Nanobody substitutions against Paracoccus sanguinis PqqD

The target is pyrroloquinoline quinone biosynthesis protein D (PqqD) from Paracoccus sanguinis: MSAALTDDGRATAGRADPSTASPAQAQPPAAGPGMGVTDRPVLPRGVRLHDDRVRGTKVLLGPETALMLDEIGAAIIAEIDGRRDVAEIGAALAGRYGADLDEVLPDIVEFLADMAGRRLVDQA

The starting nanobody (VHH) is: QVQLVESGGGLVQAGGSLRLSCAASERLSIRYVMGWFRQAPGKEREFVAAIIPFSGSTDYADSVKGRFTISRDNNKNTISLQMNSLKPEDTAVYYCAAEKSSNQLDEAYEFEHWGQGTQVTVSS

The modelled site on the target combines helical residues E71 to G73, Y97 and the stretch from E103 to F111 with strand residues T57 and M68 and loop residues L69, D70 and A99. It mixes acidic and hydrophobic side chains. Numbering is sequential along each chain and follows no antibody scheme.

All structures and binding effects here are computed, and none is measured. Each mutant carries one nanobody substitution and is compared with the baseline, the best design up to that point.

1. F to M at position 111, in CDR3. The starting design has no reliable pose, so the contacts of its F111 are unknown. The substitution is predicted to be very helpful, and the mutant becomes the baseline. M111 makes no consistent contact with the target, so the gain may be indirect, perhaps through the shape of CDR3.

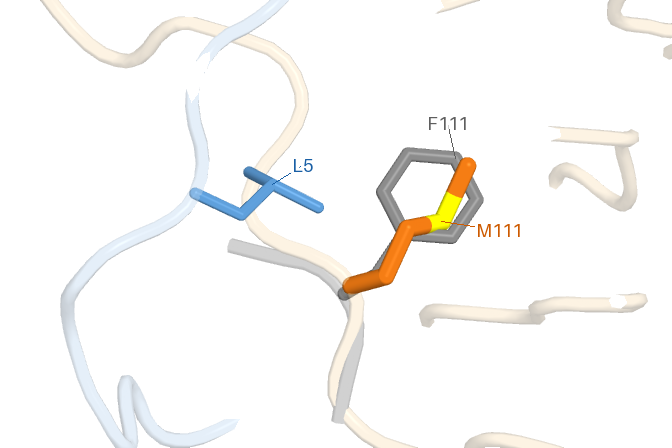
F to M at position 111 near target L5, with the old binder overlaid on the new pose, the old side chain gray, the new one orange and target residues blue. The close-ups each come from a single predicted structure, whose polar contacts are dashed; some don't hold up in repeat predictions, and the text doesn't count them.

2. E to D at position 26, in CDR1. E26 has no regular partner on the target. The shorter acid is expected to hurt badly. The mutant has no dependable pose, and the contacts do not explain why.

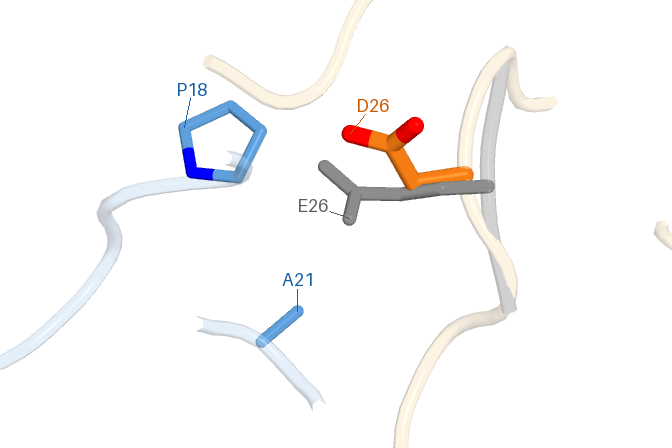
E to D at position 26, placed on the earlier pose near target P18 and A21.

3. F to L at position 54, in CDR2. F54 rests against target I72, Y97 and V104. This is predicted to stabilize the complex, and L54 is carried forward. The pose shifts: leucine keeps I72 and Y97 but leaves V104, while nanobody K76 gains a salt bridge to target E103. A smaller, still hydrophobic side chain may let the nanobody settle more favorably.

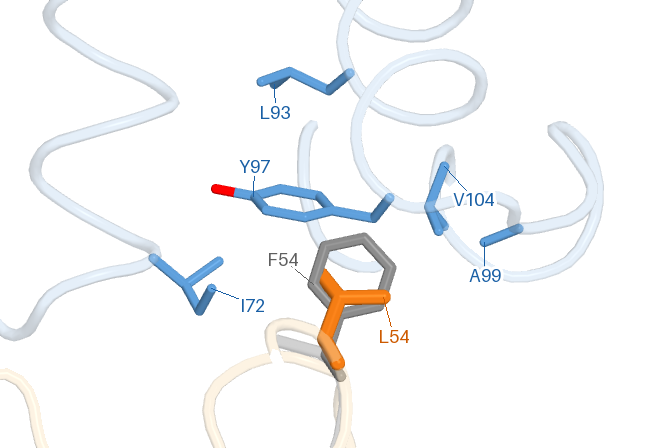
F to L at position 54, with target I72, L93, Y97, A99 and V104.

4. N to L at position 103, in CDR3. N103 only grazes target L67 and M68. The change is predicted to be very harmful. No clear pose emerges, which suggests that nearby hydrophobic residues are not reason enough to give up the polar amide.

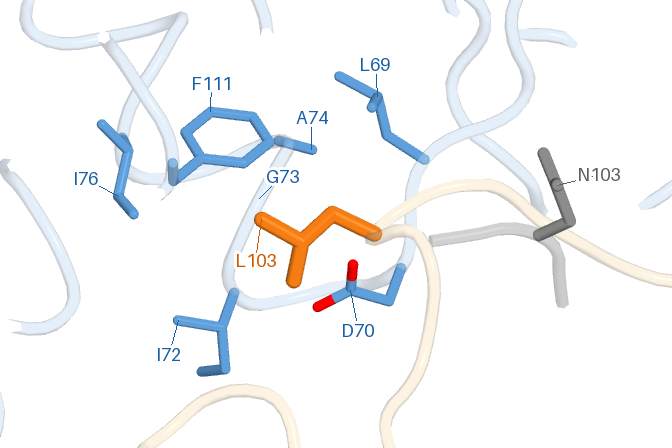
N to L at position 103, placed on the earlier pose near target D70, I72 and F111.

5. S to T at position 57, in CDR2. S57 hydrogen-bonds to target E71. Threonine is predicted to be harmless but no real improvement, so the baseline keeps serine. In a shifted pose, T57 retains the bond and also leans against E71. The hydroxyl common to both residues is probably what counts.

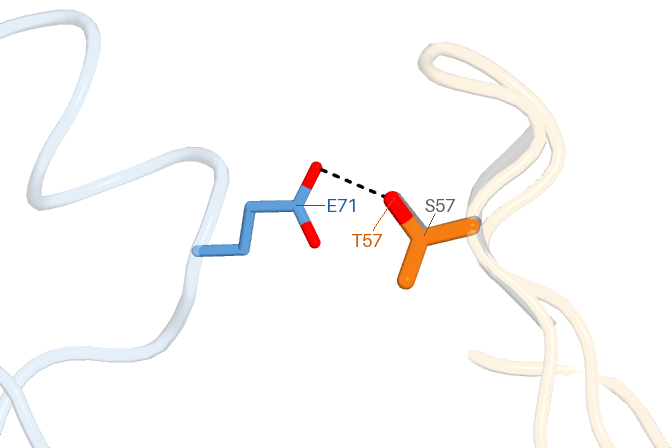
S to T at position 57 beside target E71, with the old binder overlaid on the new pose.

6. R to G at position 27, in CDR1. R27 forms a salt bridge with target D107. The substitution is predicted to destabilize the complex severely, and the pose becomes uncertain. Glycine cannot pair with the acid and may also loosen the loop.

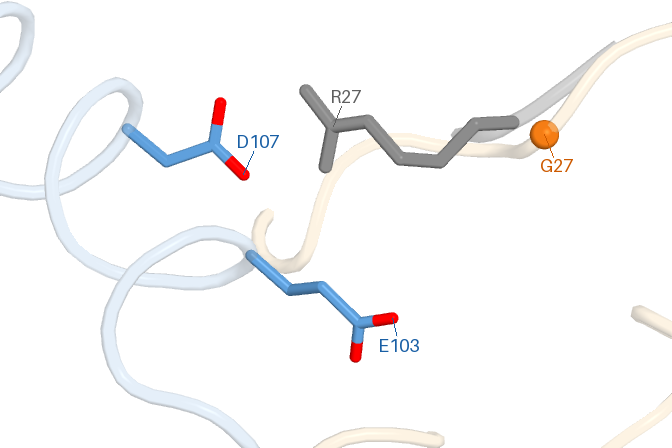
R to G at position 27, placed on the earlier pose near target E103 and D107.

7. S to K at position 102, in CDR3. S102 brushes target M68, L69 and D70. Lysine is expected to hurt greatly, and no convincing pose is found. Although D70 offers an opposite charge, there may be too little room for a long side chain.

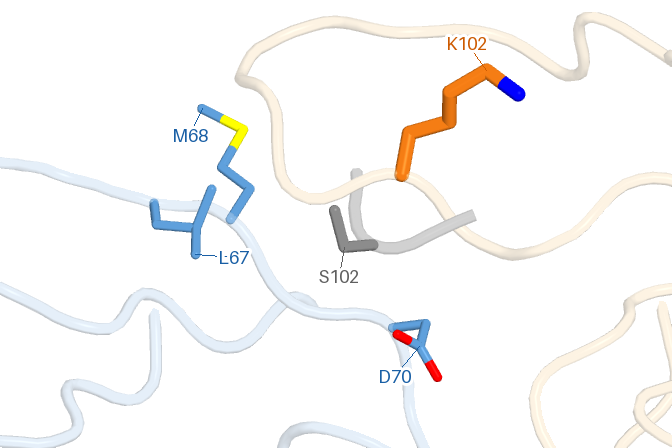
S to K at position 102, placed on the earlier pose near target L67, M68 and D70.

8. S to N at position 55, in CDR2. S55 hydrogen-bonds to target E71 and sits against Y97. The mutant is predicted to be much less stable as a complex, with no well-defined pose. Asparagine can donate a hydrogen bond, but its larger amide probably fits poorly here.

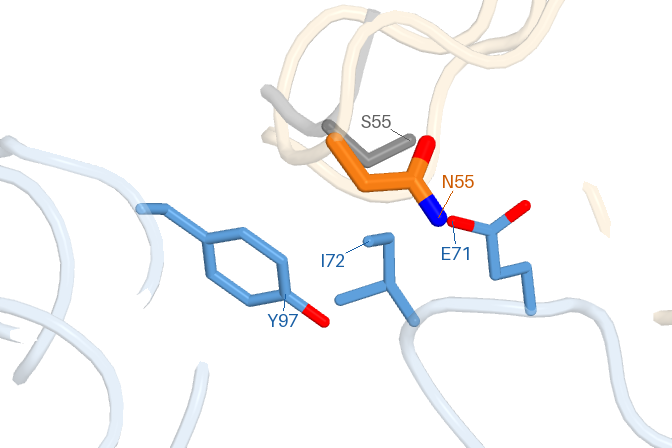
S to N at position 55, placed on the earlier pose near target E71, I72 and Y97.

9. S to D at position 55, replacing the same serine next to target E71 and Y97. Aspartate is predicted to be very harmful and leaves the pose unresolved. It may be repelled by E71, but since neutral asparagine also fares badly, size or hydrogen-bond geometry is the likelier shared cause.

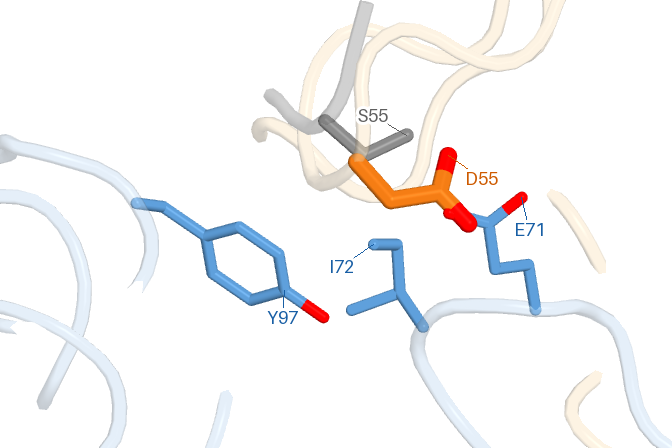
S to D at position 55, placed on the earlier pose near target E71, I72 and Y97.

10. S to I at position 102, where serine lightly meets target M68 to D70. This is expected to hurt, though less than lysine does. The pose shifts, and I102 makes only glancing contact with target D114 and R118. Both replacements point to a preference for a small residue.

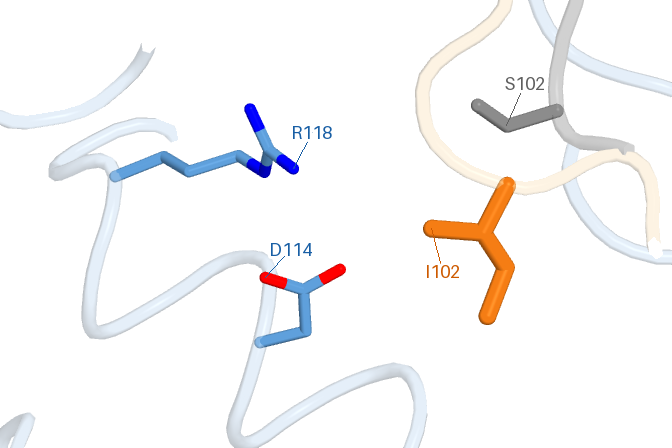
S to I at position 102 near target D114 and R118, with the old binder overlaid on the new pose.

11. L to V at position 54. L54 lies against target I72 and Y97. Valine is predicted to destabilize the complex markedly, and its pose is unreliable. It is hydrophobic but probably too short to cover a patch that leucine and phenylalanine both reach.

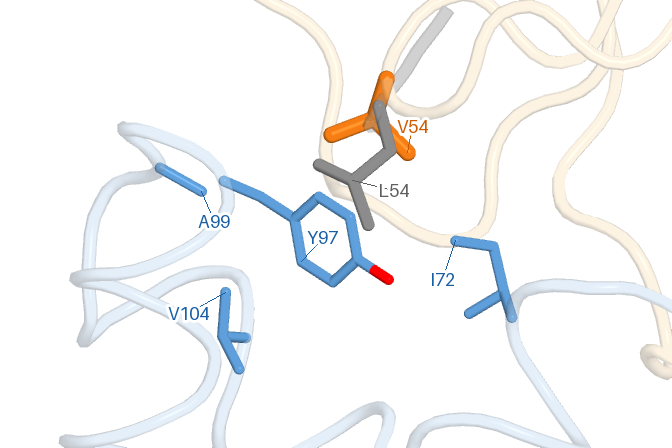
L to V at position 54, with target I72, Y97, A99 and V104.

12. S to H at position 29, in CDR1. S29 is in marginal contact with target D107. A large harmful effect is predicted. The nanobody adopts a different pose in which H29 has no lasting target contact, possibly because the ring does not fit the original arrangement.

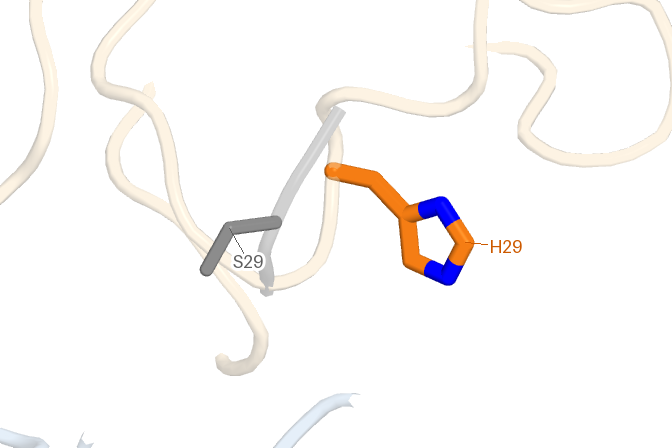
S to H at position 29, with the old binder overlaid on the new pose and no target residue close enough to draw.

13. L to N at position 54, replacing the leucine that meets target I72 and Y97. Asparagine is expected to hurt severely, and the mutant finds no settled pose. Its shape resembles leucine's, so this patch appears to need nonpolar character as well as reach.

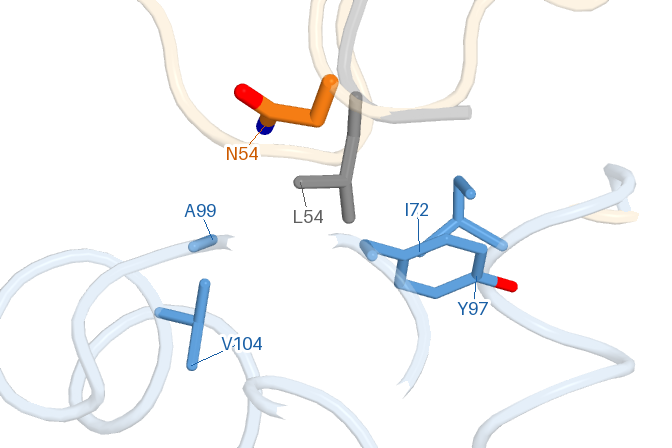
L to N at position 54, placed on the earlier pose near target I72, Y97, A99 and V104.

14. N to W at position 103, where asparagine skims target L67 and M68. The substitution is predicted to be strongly destabilizing. In a different pose, W103 hydrogen-bonds through its backbone to target D70 and presses against target I72, D107 and F111. It may displace CDR1 from that surface, so a well-packed residue need not mean a better complex. Neither hydrophobic replacement suits this position.

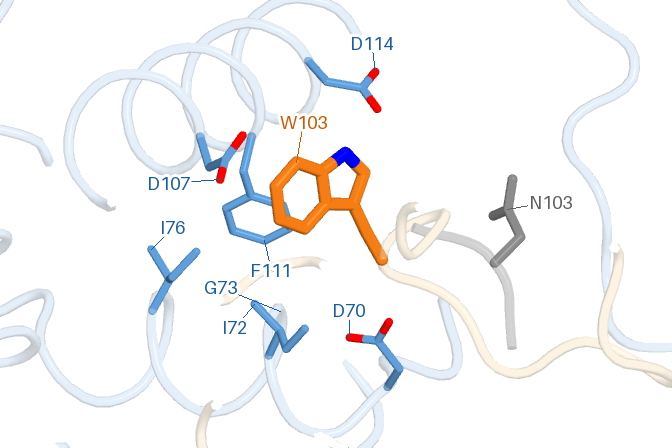
N to W at position 103 near target D70, I72, D107 and F111, with the old binder overlaid on the new pose.

15. E to A at position 99, in CDR3. E99 makes no persistent target contact. Alanine is expected to help, and it joins M111 and L54 in the baseline. A99 has no steady partner either, but the pose shifts and nanobody N103 comes to rest on target T57. Removing a negative charge may suit this acidic site, or it may let CDR3 rearrange.

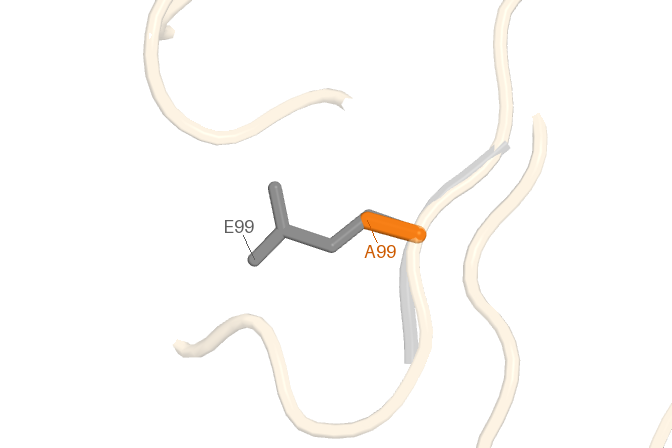
E to A at position 99, with the old binder overlaid on the new pose and no target residue close enough to draw.

16. E to R at position 110, in CDR3. Nanobody E110 has no consistent contact with the target. The charge reversal is predicted to be very harmful. R110 finds no regular partner, and as the pose shifts, nanobody S101 gains a hydrogen bond to target D70 while N103 loses target T57. The cause may lie in loop shape, and added positive charge is evidently no general remedy.

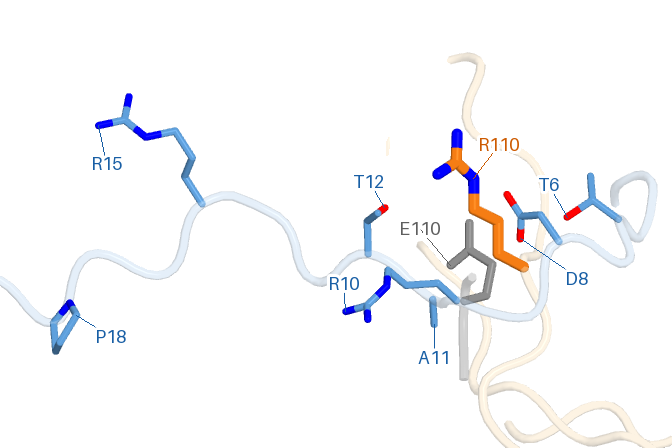
E to R at position 110, with target D8, R10, R15 and P18.

17. R to Y at position 31, in CDR1. R31 forms a salt bridge with target D70 and lies against target D70, I72 and F111. Tyrosine is predicted to destabilize the complex greatly, leaving no trustworthy pose. Its ring could offer packing, but probably cannot replace arginine's combination of a flexible chain and a charged tip.

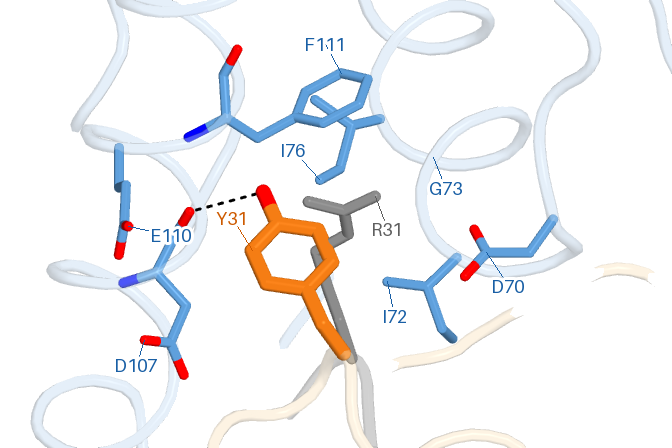
R to Y at position 31, placed on the earlier pose near target D70, I72 and F111.

The best design overall is mutant 15, which carries L54, A99 and M111. It is predicted to bind far better than the start, with a confidently modelled interface: QVQLVESGGGLVQAGGSLRLSCAASERLSIRYVMGWFRQAPGKEREFVAAIIPLSGSTDYADSVKGRFTISRDNNKNTISLQMNSLKPEDTAVYYCAAAKSSNQLDEAYEMEHWGQGTQVTVSS

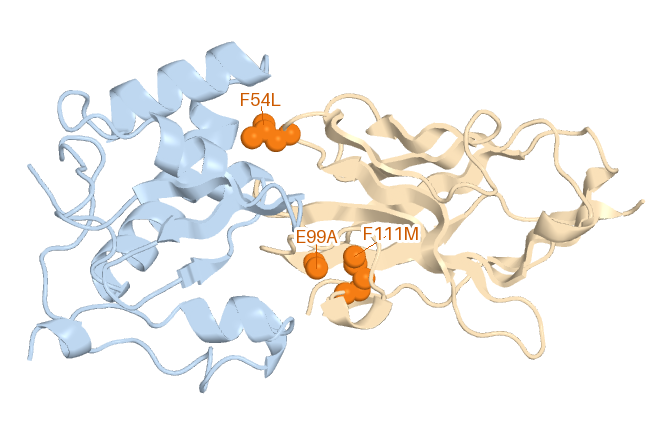
The final complex, with the target pale blue, the nanobody pale orange and the side chains that differ from the start as orange spheres.

The predictions favor a binder that covers the hydrophobic patch around target I72 and pairs with the acids that border it. Nanobody I30, R31, I52 and L54 all meet I72. Position 54, which also reaches target Y97, needs a nonpolar side chain of sufficient length: leucine does best, phenylalanine comes next, and valine and asparagine do poorly.

Around that patch, the predictions favor keeping nanobody R27 paired with target D107 and R31 with target D70. Nanobody R72 and K100 also form salt bridges, to target E103 and E110 respectively, although they are untested, as are I30 and I52. Target E71 is best served by small hydroxyl side chains, with serine at nanobody position 55 and serine or threonine at 57. Nanobody N103, against target T57 and M68, is preferred over leucine or tryptophan.

The changes to avoid in the nanobody are larger residues at positions 29, 55 and 102, loss of either CDR1 arginine, and replacement of E26 by D or E110 by R. Positions without steady target contact still matter: A99 and M111 are both favored, so each such substitution has to be judged on the whole predicted complex.